# Designing a minibinder for a putative glycosyltransferase

The target is a putative glycosyltransferase from Enterobacteriaceae.

Target sequence: MNRDKVTVLLPVYNCESYVDECIKSIRDQTYKNLEILIINDGSNDGSEHIILKHAKQDERIIYIHQPNRGLIETLNYGLDIATGKYIARIDADDVCLPNRIESQYLHMEATKADICGGNYYEINDSGDIIRKRFVPFDRVCMELSLVSRVPFAHPTVMFRNSFLIENNVRYRKNANVYAEDLELWCRLKNLGASFSNTKDFLIKYRVLNTSLSRLNKQKIFFDSMRFTTEYYIKHHEYLLGLLLNEGMAASLNPEEEEIVLSFIYKEILFKHNLSILYLLRKFKFKQAIKSLLRELKHYKYRKVIIGVTSESIL

Starting binder: MSEEAYKLYKDLGRKLAKELEKAENYEEVIDYAEELFEEIEEEKNGNATEEDYLKFLEFFIEFVKEQ

All structures and binding outcomes here are computed predictions, and none has been measured.

## Aromatic positions and the binder's tail

Q: Judge the Y53F variant: does predicted binding to the target drop?

A: No, it climbs, and this design becomes the baseline, the best so far. Either ring at this helix 3 position rests against target Phe285, so shedding the hydroxyl may suit a nonpolar neighbor. Binder Leu54 also gains target Leu277, while binder Tyr26 loses target Arg294.

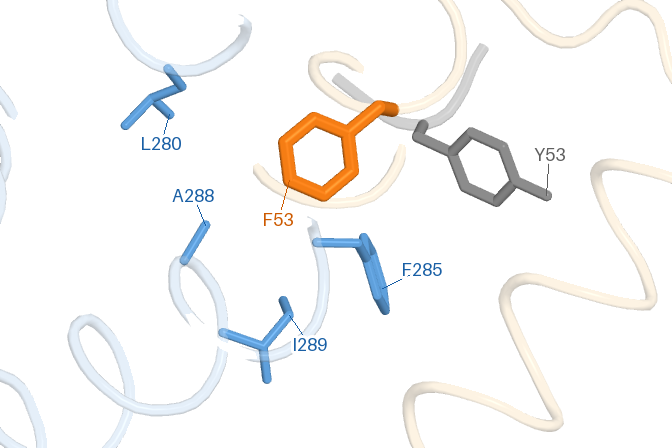
Y53F near target Leu280, Phe285 and Ile289, with the old side chain gray, the new one orange and target residues blue. In every panel, a dashed line is a polar contact in that particular model; the text goes by what most predictions agree on, which may be fewer bonds.

Q: Is predicted binding enhanced by Y26E?

A: No, it is essentially unaltered, and the baseline stays. In helix 2, tyrosine lies against target Leu293 and Lys297, whereas glutamate meets Lys290. An acid beside a lysine may offset the lost ring. Binder Lys65 also loses its hydrogen bond to target His272.

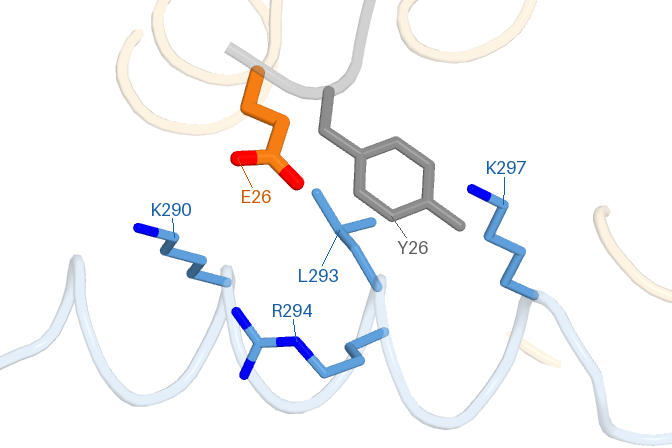
Y26E with target Lys290, Leu293, Arg294 and Lys297.

Q: Is E66M expected to hurt binding?

A: No, it is essentially neutral and is not kept. Neither side chain at this helix 3 position touches the target consistently, which probably explains why removing the charge matters little.

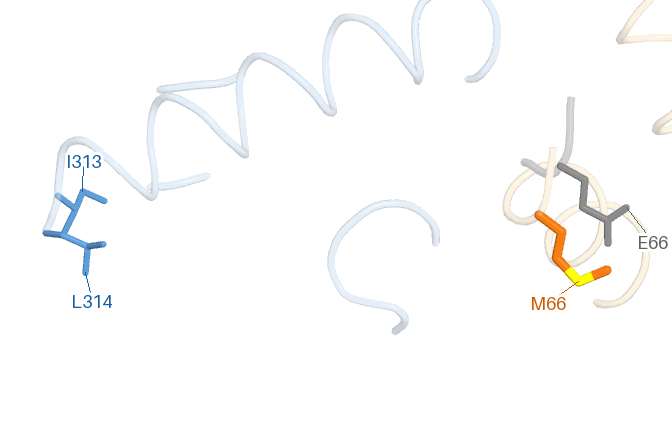
E66M with target Ile313 and Leu314.

Q: If L20F goes into the binder, is the modelled complex more or less stable?

A: More stable, and the change is kept. In the baseline, this helix 1 leucine contacts target Leu293, while phenylalanine spans both Leu293 and Leu296. The broader nonpolar contact appears to outweigh losing the backbone hydrogen bond from binder Gln67 to target Lys300.

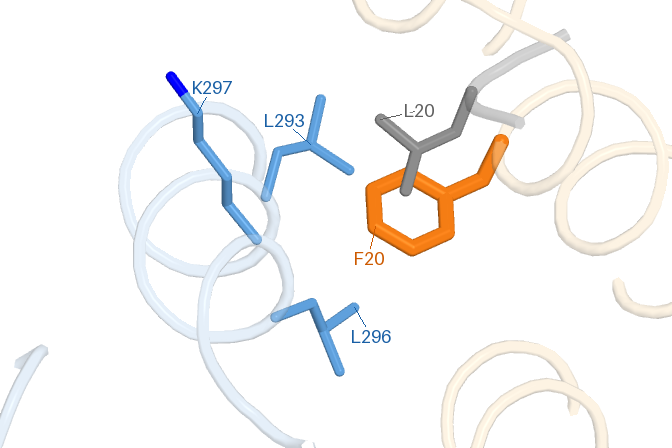
L20F with target Leu293, Leu296 and Lys297.

Q: Does Y26A improve the binder's predicted affinity?

A: No, it drops, so Tyr26 stays. Alanine only grazes target Leu293 and gives up Lys297. Unlike glutamate, it finds no replacement partner, which suggests this position needs a side chain with some reach.

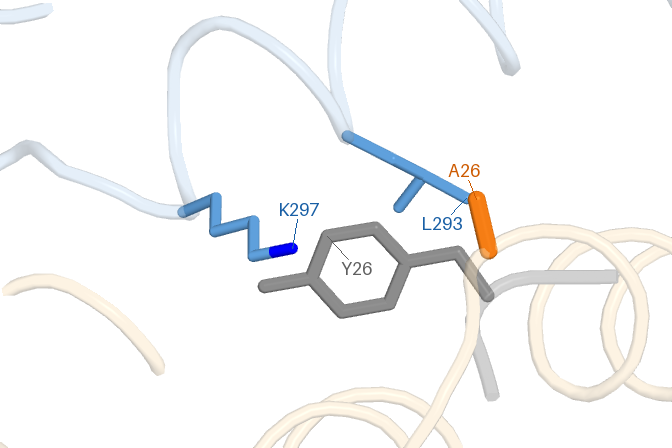
Y26A with target Leu293 and Lys297.

## Helix 3 and its neighbors

Q: What consequence does L54I have for predicted binding?

A: Essentially none, and the baseline stands. Isoleucine, branched closer to the backbone, keeps target Leu277 but loses Leu280. Binder Ala33 gains target Phe285, while binder Leu57 and Ile61 lose target Ile289 and Ile268, respectively. The interface seems to tolerate this reshuffling.

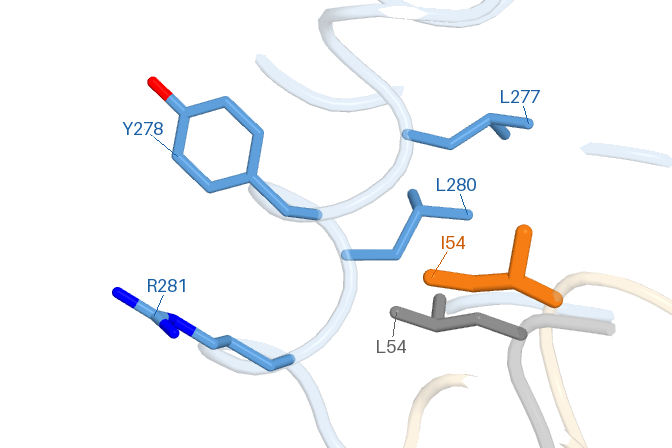
L54I with target Leu277, Tyr278, Leu280 and Arg281.

Q: Judge the variant combining E27Q, V29Y, F53Q and K65R: does predicted binding drop?

A: Yes, steeply, and all four changes are discarded. In helix 2, Gln27 loses glutamate's faint contact with target Lys290, and the bulkier Tyr29 still meets target Leu293. In helix 3, Gln53 keeps target Phe285 but loses Ile289. Arg65 retains target Leu269 and the hydrogen bond to His272, and also rests against that histidine.

Elsewhere, binder Glu21 gains a salt bridge to target Lys300 and binder Leu57 gains target Phe285, but binder Phe20, Glu34 and Glu58 lose target Leu293, Phe285 and Leu274, respectively. A polar glutamine on a nonpolar patch is a plausible culprit, though no single change can be blamed.

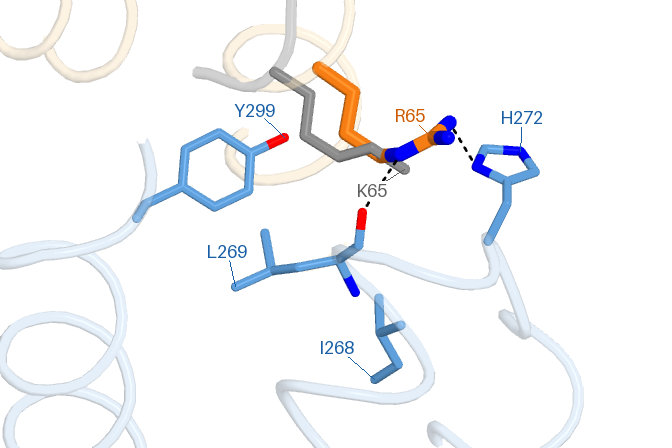
K65R with target Ile268, Leu269, His272 and Tyr299.

Q: Is predicted binding enhanced by K65D?

A: No, it is greatly diminished, and Lys65 stays. Lysine lies along target Leu269 and hydrogen-bonds to His272. Aspartate is shorter and oppositely charged, so it may manage neither. The variant cannot be placed reliably on the target, however, so its contacts are unknown.

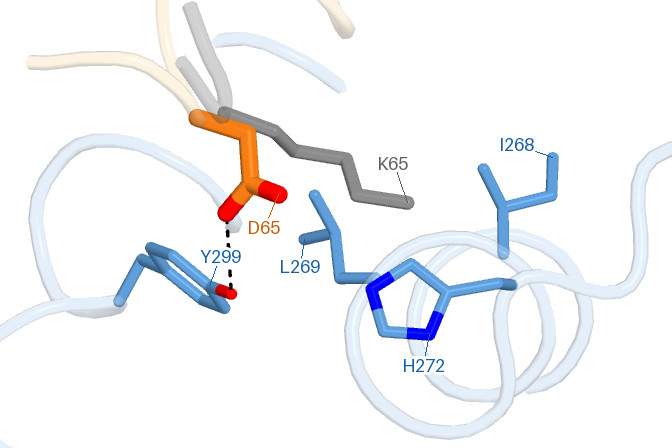
K65D with target Ile268, Leu269, His272 and Tyr299.

## The helix 2 face

Q: Are I30A, E35K, E50D and L54I together expected to hurt binding?

A: No, they help, and all four enter the baseline. In helix 2, Ala30 keeps isoleucine's contacts with target Lys286 and Lys290, while position 35 has no lasting target contact before or after. In helix 3, Asp50 stays against target Arg281 and adds a salt bridge to it. Ile54 again keeps target Leu277 and loses Leu280, and binder Ile61 loses target Ile268.

New salt bridges also link binder Glu27 to target Lys286 and Lys290, and binder Asp31 to target Lys286. A smaller residue 30 may let these charges approach, but the credit belongs to the group. Only L54I has been tried alone, with little effect.

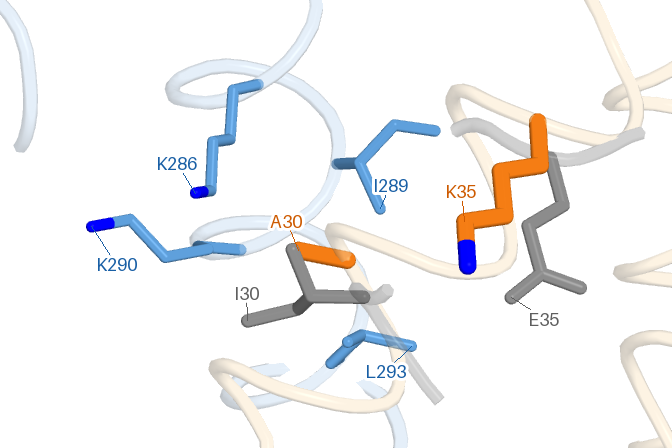
I30A and E35K with target Lys286, Ile289, Lys290 and Leu293.

Q: If A33Y goes into the binder, is the modelled complex more or less stable?

A: Much less stable, so Ala33 stays. Both residues contact target Phe285 and Ile289, but with tyrosine, binder Ala30 loses target Lys290 and binder Glu58 loses target Leu277. The large ring probably crowds a spot where a methyl group suffices.

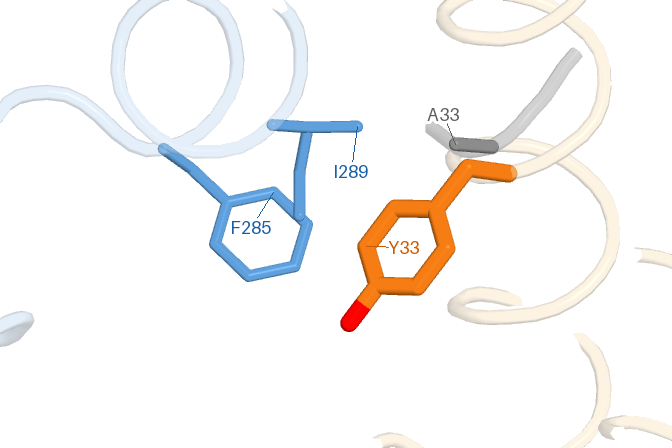
A33Y with target Phe285 and Ile289.

## The nonpolar center and its borders

Q: Does I61L improve predicted affinity?

A: No, it falls sharply, and the change is dropped. Both isomers touch target Leu292 from helix 3. However, binder Ala33 loses target Phe285, binder Lys65 loses target Tyr299, and binder Gln67 loses its backbone hydrogen bond to target Lys300, present again in this baseline. Isoleucine's shape may help seat the whole binder.

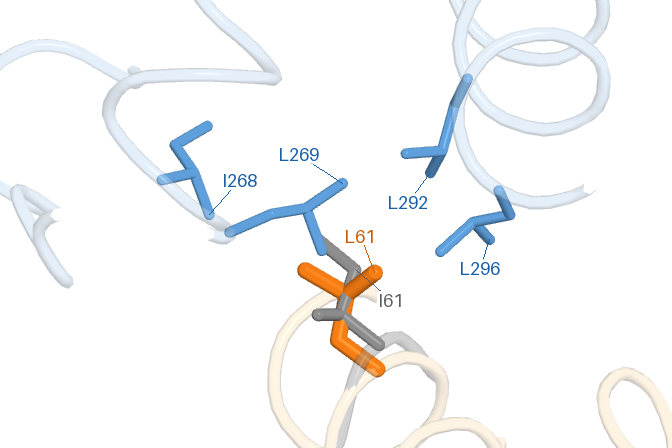
I61L with target Ile268, Leu269, Leu292 and Leu296.

Q: What consequence does F20L have for predicted binding?

A: It becomes far weaker, so Phe20 stays. Leucine holds target Leu293 but no longer reaches Leu296. This mirrors the earlier L20F step and supports the idea that the ring helps by covering both leucines.

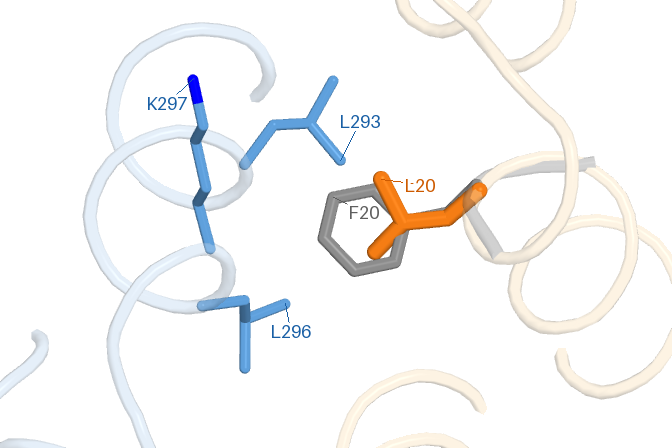
F20L with target Leu293, Leu296 and Lys297.

Q: Judge the E27A variant: does predicted binding drop?

A: Yes, it drops, and Glu27 is retained. Alanine forfeits the salt bridges to target Lys286 and Lys290 and makes no lasting contact of its own. Binder Ala33 also loses target Phe285. Charge pairing here likely contributes to the interface.

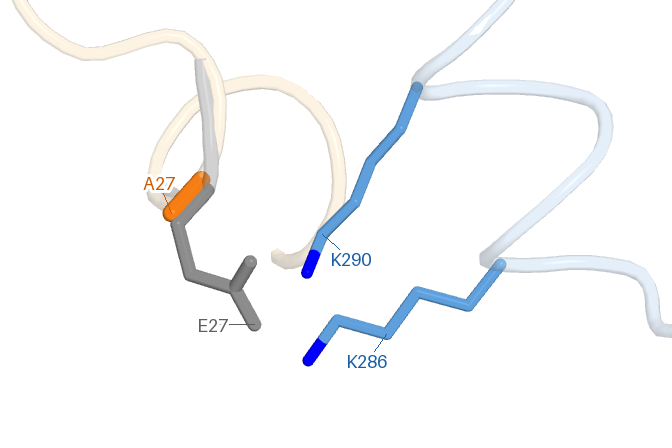
E27A with target Lys286 and Lys290.

Q: Is predicted binding enhanced by L57I?

A: No, it is essentially unaltered, and the baseline stays. This helix 3 leucine only brushes target Leu280, Ile289 and Leu292, while isoleucine settles against Leu292. Trading light contacts for a firmer one seems an even exchange.

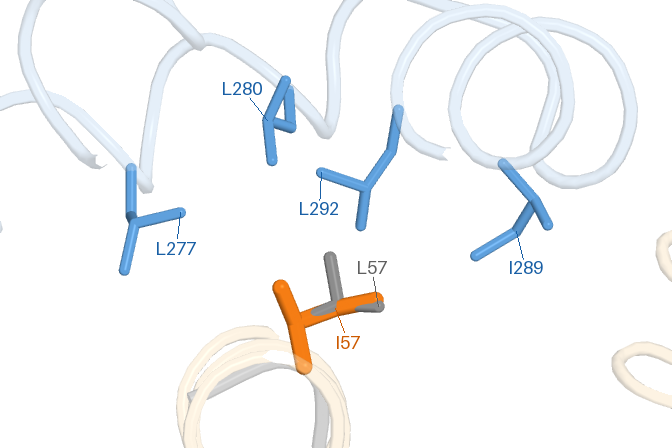
L57I with target Leu277, Leu280, Ile289 and Leu292.

Q: Is A23N expected to hurt binding?

A: No, it helps, and the change is kept. Neither residue in this loop engages the target consistently, though binder Ala30 gains target Ile289. Asparagine might favor the turn between helices 1 and 2, but the contacts do not clearly explain the gain.

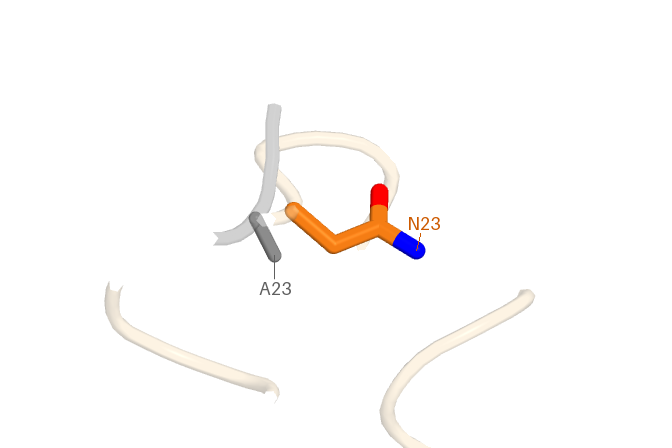
A23N, with no target residue close enough to be drawn.

## What this target wants from a binder

The best design carries L20F, A23N, I30A, E35K, E50D, Y53F and L54I. Its interface is confidently modelled, and its predicted binding is far better than the starting binder's.

Final binder: MSEEAYKLYKDLGRKLAKEFEKNENYEEVADYAEKLFEEIEEEKNGNATDEDFIKFLEFFIEFVKEQ

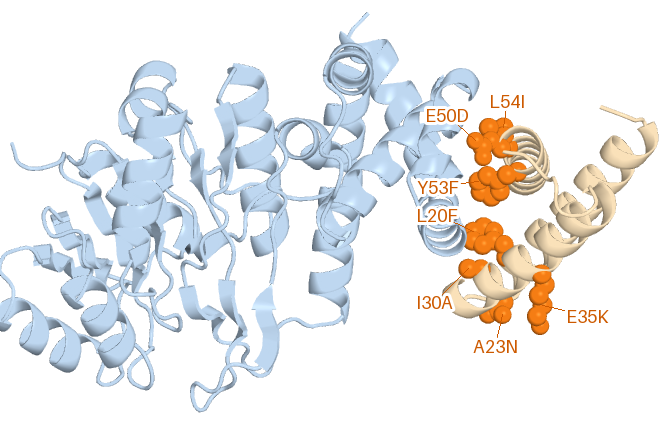
The whole final complex, with the target pale blue, the binder pale orange and side chains that differ from the start as orange spheres.

The predictions favor close nonpolar packing along the target's helical surface. Binder Phe20 covers target Leu293 and Leu296, binder Phe53 meets target Leu280, Phe285 and Ile289, and binder Ile61 sits on target Leu292. Binder Phe37, Phe60 and Val64 extend this surface but remain untested. Position 33 does best small, while positions 54 and 57 accept leucine or isoleucine.

Around that center, the predictions favor acids facing the target's basic residues: binder Glu27 with target Lys286 and Lys290, binder Asp31 with target Lys286, and binder Asp50 with target Arg281. Of these, only Glu27 has been tested alone. Long side chains suit binder positions 26 and 65, and asparagine suits the loop at 23.

On the binder, the predictions argue against tyrosine at 33, leucine at 20 or 61, alanine at 26 or 27, and aspartate at 65.